# Editing an antibody Fv against 7,8-dihydroneopterin aldolase

The target was 7,8-dihydroneopterin aldolase from Gloeobacterales: MADCIRVRGITAYGHSGVFAEERQLGQRFIVDLDLQMDLKEASTSDNLDDTLDYAAAIALVRSIVEQEQFALIEAMAERIACRLRQLDKRLSAVRVEVHKPQPPLAGFTGTVAVEVWR

The starting Fv, with heavy (HC) and light (LC) chains each numbered sequentially: VH: QVQLVQSGAEVKKPGSSVKVSCKASGGNLLKDSIHWVRQAPGQGLEWIGRIDFGSGETNYNQKFKGRATITADKSTSTAYMELSSLRSEDTAVYYCARERVKSNKGMRYWGQGTLVTVSS VL: QIQLTQSPSSLSASVGDRVTITCSASSSENFLYWYQQKPGKAPKAWIYYDVVLQSGVPSRFSGSGSGTDYTLTISSLQPEDFATYYCQQNEDNLYTFGGGTKVEIK

Predicted starting complex, target first:
Amino acid sequence: MADCIRVRGITAYGHSGVFAEERQLGQRFIVDLDLQMDLKEASTSDNLDDTLDYAAAIALVRSIVEQEQFALIEAMAERIACRLRQLDKRLSAVRVEVHKPQPPLAGFTGTVAVEVWR
Amino acid sequence: QVQLVQSGAEVKKPGSSVKVSCKASGGNLLKDSIHWVRQAPGQGLEWIGRIDFGSGETNYNQKFKGRATITADKSTSTAYMELSSLRSEDTAVYYCARERVKSNKGMRYWGQGTLVTVSS
Amino acid sequence: QIQLTQSPSSLSASVGDRVTITCSASSSENFLYWYQQKPGKAPKAWIYYDVVLQSGVPSRFSGSGSGTDYTLTISSLQPEDFATYYCQQNEDNLYTFGGGTKVEIK
């Protein structure tokens, strides 16, 4: 069993997508993270330097969604996972889930999501 | 809090060596690297090398391999940088800087700098 | 080994101006860091992870990056922002600084 930091509901506005209206108008994306690392040291020391700075992780995810463009949310999720792996070398694994809450698909009122583990 | 205090200014002749010290206090030094960075008058920052204070592992800018030696003394919480075969172009302010390696947030703490002057 | 090219090498601007400094890296796989240095002082860590402000850095500062091109932006320049800014990257425990950009206030 591995300790985990869970971040849910990172919302950012981006211009990623295959369709022209997605690239021109943009849309809201929601990103969820599971950040696996041993939390024992931070639990004992009560010191921020002994754990991952999840505020920084949130800022990094938002910047990727807002400032970079991808055709596929698979590519966005991969990029996010790669950058999060670099953020703190204590991470043993990262789960990234990228949601399009309102994909521009005629007749479809649900959401689409991609999940990667790295 | 975290502090880095360096040894005082030095004047050296060409061909000699200098050894600058950097005493660290605060935080968990065993999880940190100590870096050495120099700055010649009117010039930019130049990385010399680092030491992982816990493991003793070192890495050097290729420009300084063979001349720079970085060491650590855990009992005194002090890192050292020795630069040999000094030349006039080695005249610079030498800084130590401290980085928590695994959190990867950069060199957050810096010493006050040590001026080394190499003149004939 | 990483190569970093900063531009411009210097600039002058007025209080209130938007200022942008660029750093071009040989690799897009590494985080870019920014440091501020005032004359006669040690550098201060300023931005890490391309975009995250260090503690105490005013919100008028921002970082961005796309591919190998990174920027530091000051949205409304203040007199205390007079300094030289250095970018930095590291790979395989080898560290490289950019050449620096000196920002002067008119």

All structures and outcomes here were computed predictions, and none was confirmed by experiment.

## Round 1: HC K105I

Introducing HC K105I produced no real shift in predicted binding. The CDR-H3 lysine had formed a salt bridge with target D53, whereas isoleucine only grazed target D49. Links from HC K31 to target D50 and from LC Y48 to target D53 also disappeared. The contacts did not explain why these losses cost so little. The starting design remained the template for further edits.

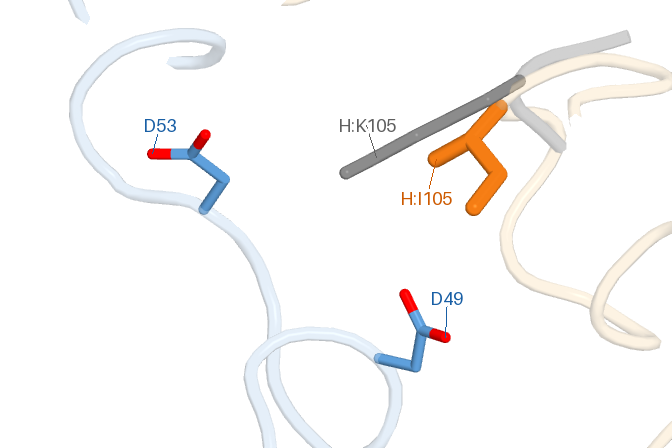
HC K105I near target D49 and D53, with the old side chain gray, the new one orange and target residues blue. Throughout, dashed lines are the polar contacts of just the one model drawn; the discussion ignores those that don't recur across predictions.

## Round 2: HC R100K/LC D50E

Modelled with the target, the HC R100K/LC D50E variant seemed no different as a binder. HC K100 rested against target D49 instead of bridging to target D50, while LC E50 preserved the salt bridge to target R83. Both edits conserved charge, which may have made them tolerable. Neither was kept.

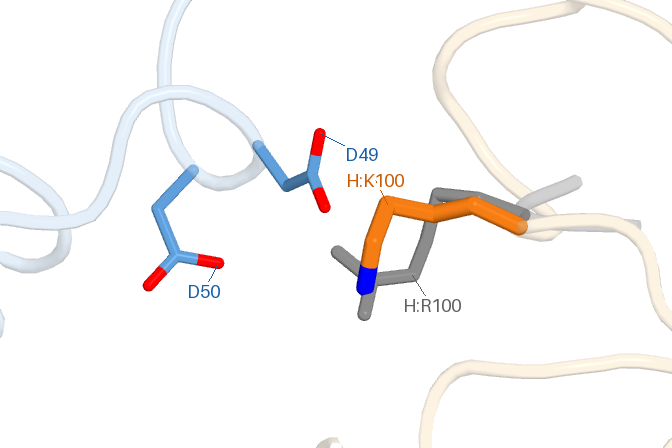
HC R100K beside target D49 and D50.

## Round 3: LC Y49W/V51Y

Bearing LC Y49W/V51Y in CDR-L2, the Fv was predicted to bind less strongly. Tryptophan still lay against target A56 and L87 but lacked tyrosine's hydrogen bond to the L87 backbone. LC Y51 traded target S63 for contact with A59 and a hydrogen bond to the L60 backbone.

Target D53 lost its bonds to HC K105 and LC Y48, and LC V52 left target A56. The larger rings may have displaced their neighbours. The pair was dropped.

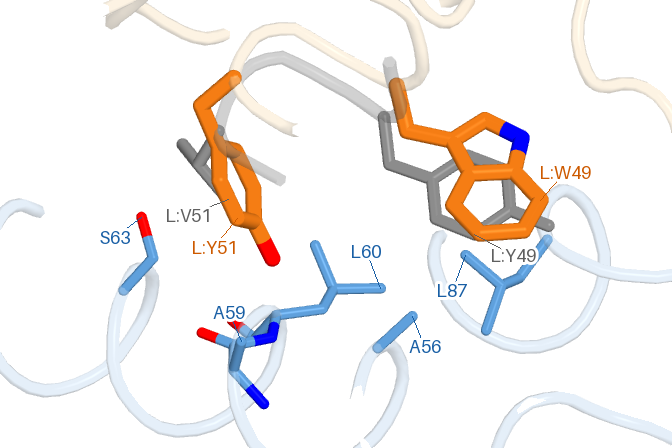
LC Y49W/V51Y with target A56, A59, L60, S63 and L87.

## Round 4: LC N30G/L32V

LC N30G/L32V appeared to leave computed affinity where it was. In CDR-L1, LC position 30 only brushed target R83 before and after, and LC position 32 had no lasting contact either way. LC S66 picked up target E68 without evident benefit, and the template stood.

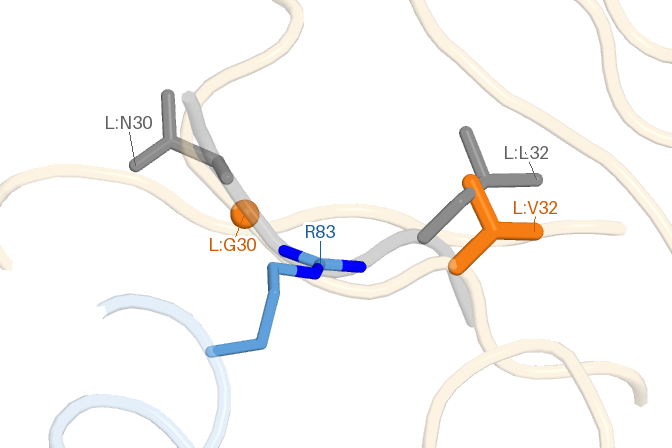
LC N30G/L32V near target R83.

## Round 5: HC K102N/S103F

The HC K102N/S103F variant was a stronger predicted binder than the template. HC N102 retained the contact with target R90 and the main-chain hydrogen bond to target K89, which needs no particular side chain. Where serine had skimmed target L87 and R90, HC F103 settled against target D49, D88 and R90.

HC K105 also added packing against target D53, although HC R100 lost its bridge to target D50. An aromatic ring can cover the carbon portions of charged side chains, a plausible source of the gain, but this round did not separate the edits. Both entered the template.

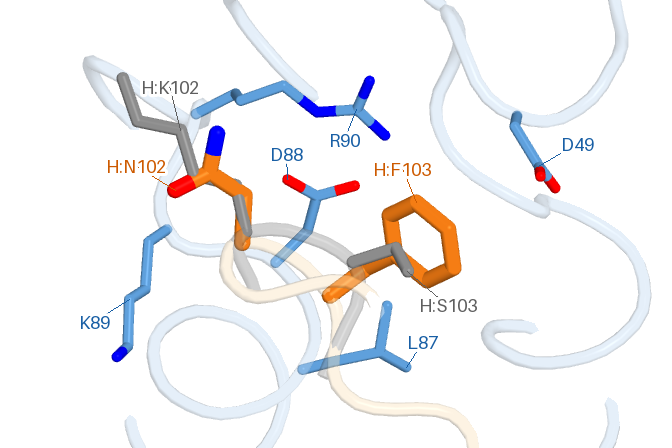
HC K102N/S103F with target D49, L87, D88, K89 and R90.

## Round 6: LC E29D

Introducing LC E29D brought no clear change in modelled binding. The shorter acid kept a backbone hydrogen bond to target R83, added one to Q86 and formed a salt bridge with target R79. Such polar gains may merely repay the cost of shedding water. The edit was not retained.

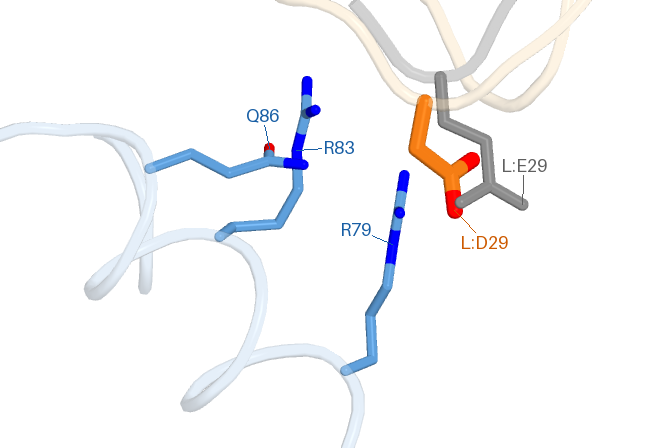
LC E29D with target R79, R83 and Q86.

## Round 7: LC F31Y/V51L/Q54A

In the modelled complex, LC F31Y/V51L/Q54A seemed to make a stronger binder. LC Y31 preserved the ring's contacts with target L60, R83 and Q86, reached L87 and hydrogen-bonded to the R83 backbone. LC L51 moved from target S63 to A59 and L60, nonpolar helix residues suited to leucine. LC position 54 stayed out of contact.

LC Y49 gained target L60 and HC R100 regained target D50, while LC E29 and LC G65 lost backbone hydrogen bonds to target R83 and Q67, respectively. Fuller coverage of the helices probably outweighed those losses. All three edits were carried forward.

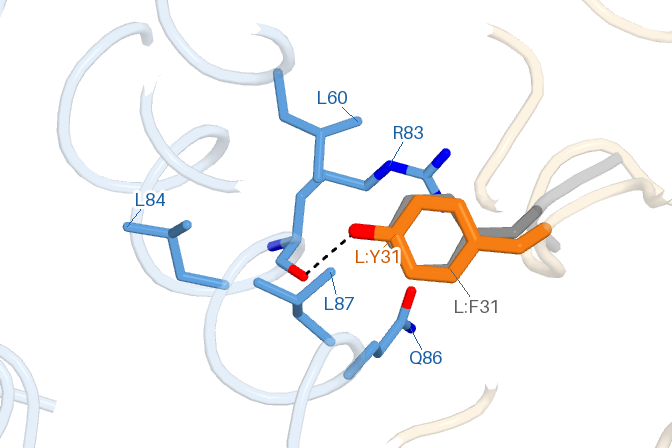
LC F31Y among target L60, R83, L84, Q86 and L87.

## Round 8: HC R100K/LC Y31I

With HC R100K/LC Y31I, the Fv was expected to bind far less strongly. HC K100 maintained the bridge to target D50 and touched D49. LC I31, however, held only target Q86, giving up L60, R83, L87 and the hydrogen bond. Since the lysine had been tolerated in round 2, the missing ring was the likelier cause. The template was unchanged.

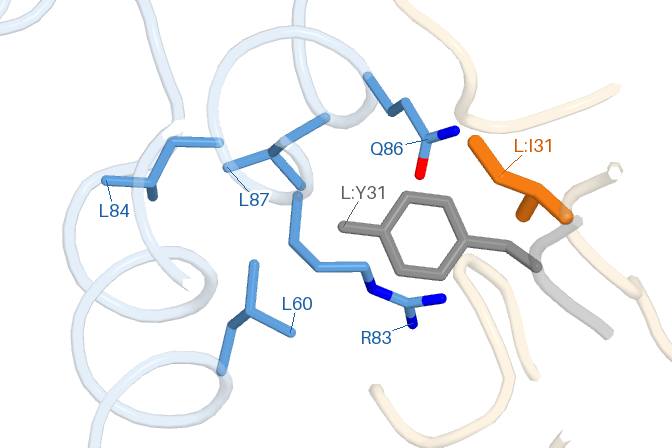
LC Y31I among target L60, R83, L84, Q86 and L87.

## Round 9: HC E99R

It seemed that HC E99R left predicted affinity higher. Neither residue at this CDR-H3 position made lasting contact with the target. Next door, HC R100 lost both its bridge to target D50 and an unfavorable approach to the positive target R90, and HC N104 lost its hydrogen bond to the target Q86 backbone. The charge reversal may have repositioned the loop, but the contacts did not settle the matter. The edit joined the template.

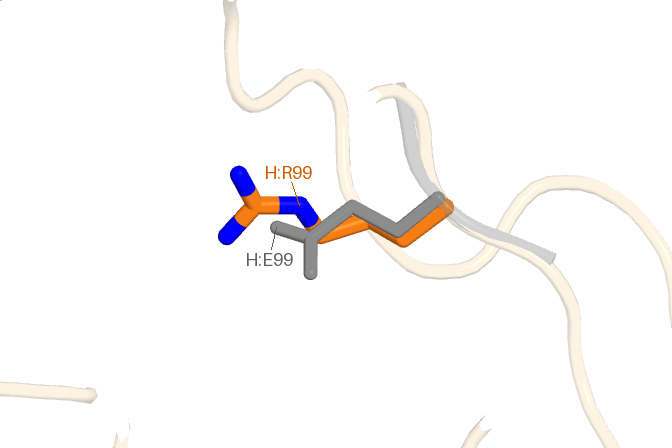
HC E99R, with no target residue near enough to draw.

## Round 10: HC F103G

The HC F103G variant was a far weaker predicted binder than the template. Glycine replaced none of the ring's contacts with target D49, D88 and R90. HC R100 gained bonds to target D49 and D50, but HC K31 lost its bridge to target D50 and LC Y49 its hydrogen bond to target L87. This lone edit suggested that the ring was an anchor, though glycine may also have loosened the loop. HC F103 stayed.

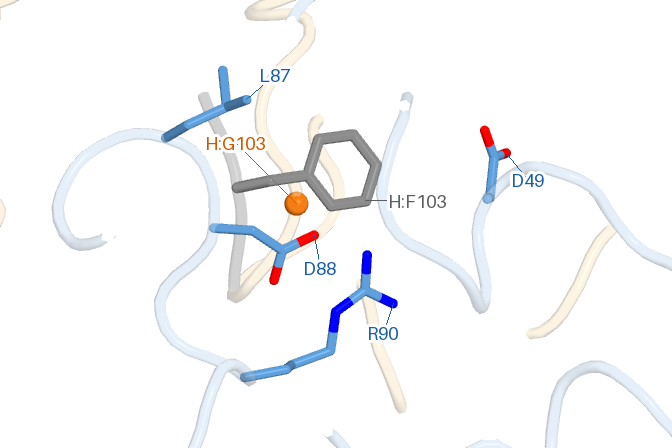
HC F103G with target D49, L87, D88 and R90.

## Round 11: HC K105I/LC Y31F/LC L51V

Introducing HC K105I/LC Y31F/LC L51V gave a steep decline in computed binding. HC I105 lost target D53, LC F31 lost target L87 and the bond to the R83 backbone, and LC V51 returned from target A59 to S63. LC Y49 also left target L60. HC K105I had been neutral in round 1, which pointed toward the LC reversions, although the template had since changed. None was adopted.

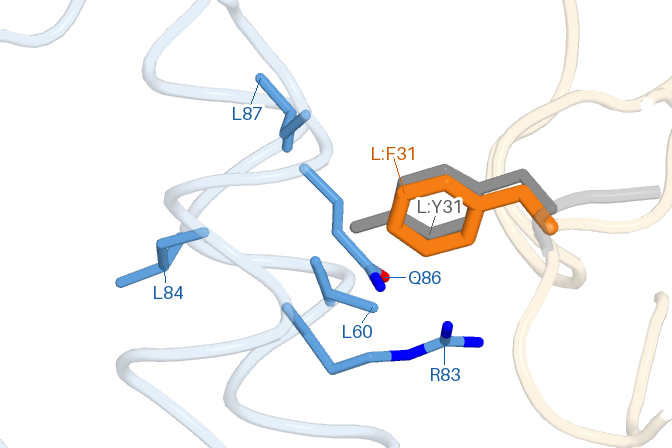
LC Y31F with target L60, R83, L84, Q86 and L87.

## Round 12: HC N104Q/LC S28N/LC Y31F

Modelled on the target, the HC N104Q/LC S28N/LC Y31F variant looked like a weaker binder. HC Q104 turned a glancing contact with target L87 into a main-chain hydrogen bond, and LC position 28 remained peripheral, near target R83. LC F31 kept tyrosine's packing partners but not its hydrogen bond, and LC Y49 again left target L60. This hinted that the hydroxyl mattered, without isolating it. The edits were set aside.

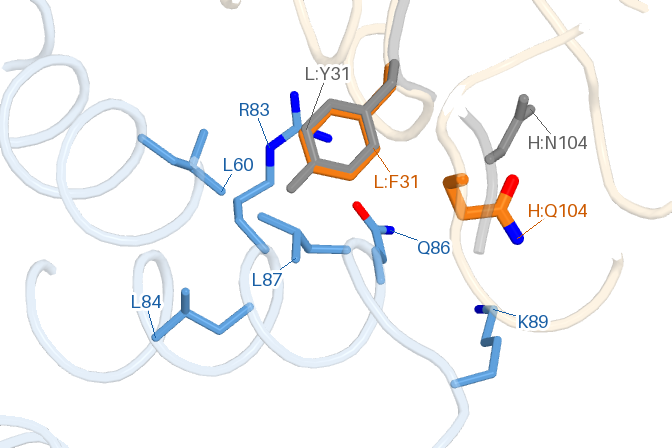
LC Y31F and HC N104Q with target L60, R83, Q86, L87 and K89.

## Round 13: HC R100N/F103M/R108K

Carrying HC R100N/F103M/R108K, the Fv was predicted to bind much less strongly. Both arginines had formed salt bridges with target D49, which HC N100 scarcely reached and HC K108 no longer held. HC M103 touched target D49 but lost D88 and R90. HC N104 gained bonds to the target Q86 and L87 backbone, while LC Y49 lost its bond to target L87. Losing charge pairing and ring coverage together probably explained the drop, and the template stood.

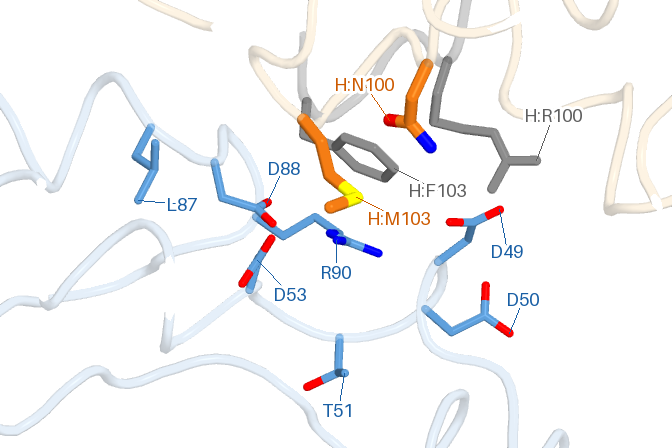
HC F103M/R100N with target D49, D50, D88 and R90.

## Round 14: HC N104H/LC Y48I/LC Y49N

HC N104H/LC Y48I/LC Y49N appeared to leave predicted affinity far lower. The variant could not be placed reliably on the target, so its contacts were unknown. In the template, framework residue LC Y48 hydrogen-bonded to target D53, and LC Y49 covered target A56, L60 and L87 while bonding to the L87 backbone. HC N104 had been marginal, making the lost tyrosines the more plausible cause. The edits were discarded.

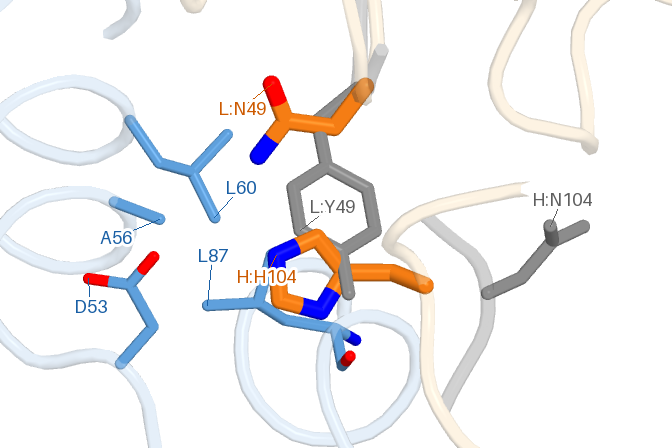
LC Y49N and HC N104H with target D53, A56, L60 and L87.

## Round 15: LC N30Q/D50E

The LC N30Q/D50E variant was about level with the template in predicted binding. LC Q30 grazed target Q86 as well as R83, and LC E50 again preserved the salt bridge to target R83. Either acid length apparently served, and neither edit was taken up.

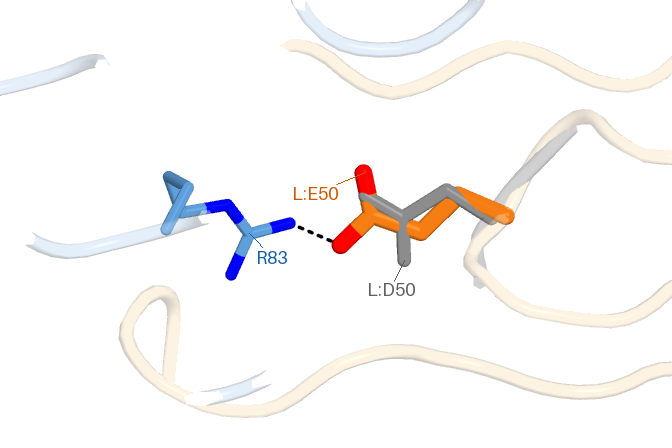
LC D50E beside target R83.

## Round 16: HC R100E/HC N102Y/LC E29L

Introducing HC R100E/HC N102Y/LC E29L caused a large fall in predicted binding, and no dependable binding geometry emerged. In the template, HC R100 had paired with target D49, HC N102 had engaged target K89 and R90, and LC E29 had made a backbone hydrogen bond to target Q86. Glutamate may have been repelled by target D49 and D50, though the other edits could have contributed. The template was retained.

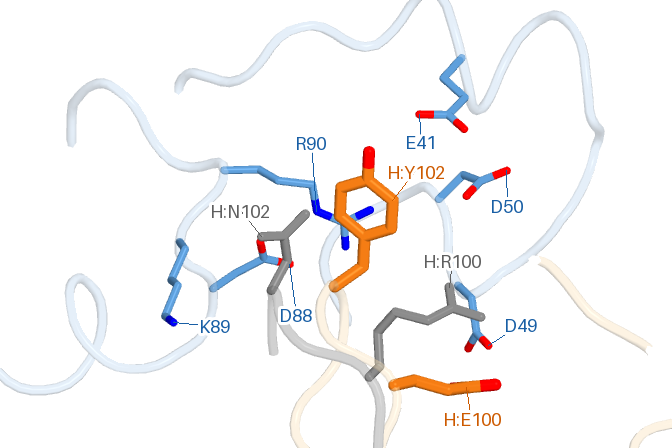
HC N102Y/R100E, laid onto the earlier design's pose, with target D49, D50, D88, K89 and R90.

## The final design and what the target wants

The best design combined HC E99R/K102N/S103F with LC F31Y/V51L/Q54A and was predicted, with a confidently modelled interface, to bind far more strongly than the start: VH: QVQLVQSGAEVKKPGSSVKVSCKASGGNLLKDSIHWVRQAPGQGLEWIGRIDFGSGETNYNQKFKGRATITADKSTSTAYMELSSLRSEDTAVYYCARRRVNFNKGMRYWGQGTLVTVSS VL: QIQLTQSPSSLSASVGDRVTITCSASSSENYLYWYQQKPGKAPKAWIYYDLVLASGVPSRFSGSGSGTDYTLTISSLQPEDFATYYCQQNEDNLYTFGGGTKVEIK

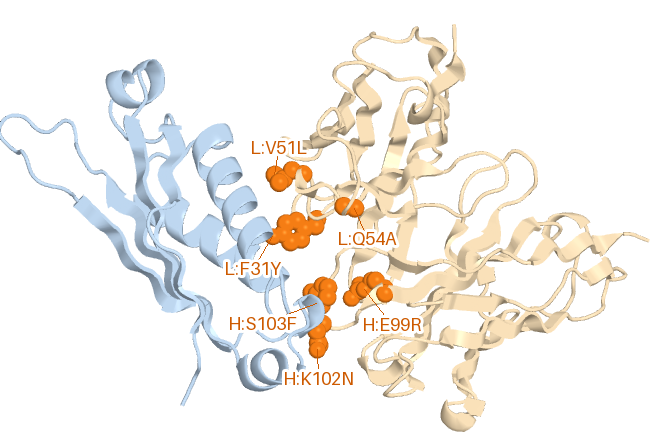
The final complex, with the target pale blue, the binder pale orange and side chains that differ from the start as orange spheres.

Against the target's helices, the predictions favored rings that both packed and hydrogen-bonded to the backbone: LC Y31 at target R83 and LC Y49 at target L87. Beside them, the preferred design had leucine at LC 51 against target A59, and either acid served at LC 50 opposite target R83.

Against the target's loops, they favored phenylalanine at HC 103 across target D49, D88 and R90, within a positively charged CDR-H3. HC R100 and HC R108 paired with target D49, and HC R99 helped without steady contact. HC K31 bridged to target E41 and D50, and HC K105 to target D53, though the latter was dispensable in the starting design.

The predictions disfavored removing the HC 103 ring, as well as combinations that replaced the LC 31, 48 or 49 tyrosines or took positive charge away from target D49. Extra contacts at the rim, around LC 29 and 30, offered no computed advantage.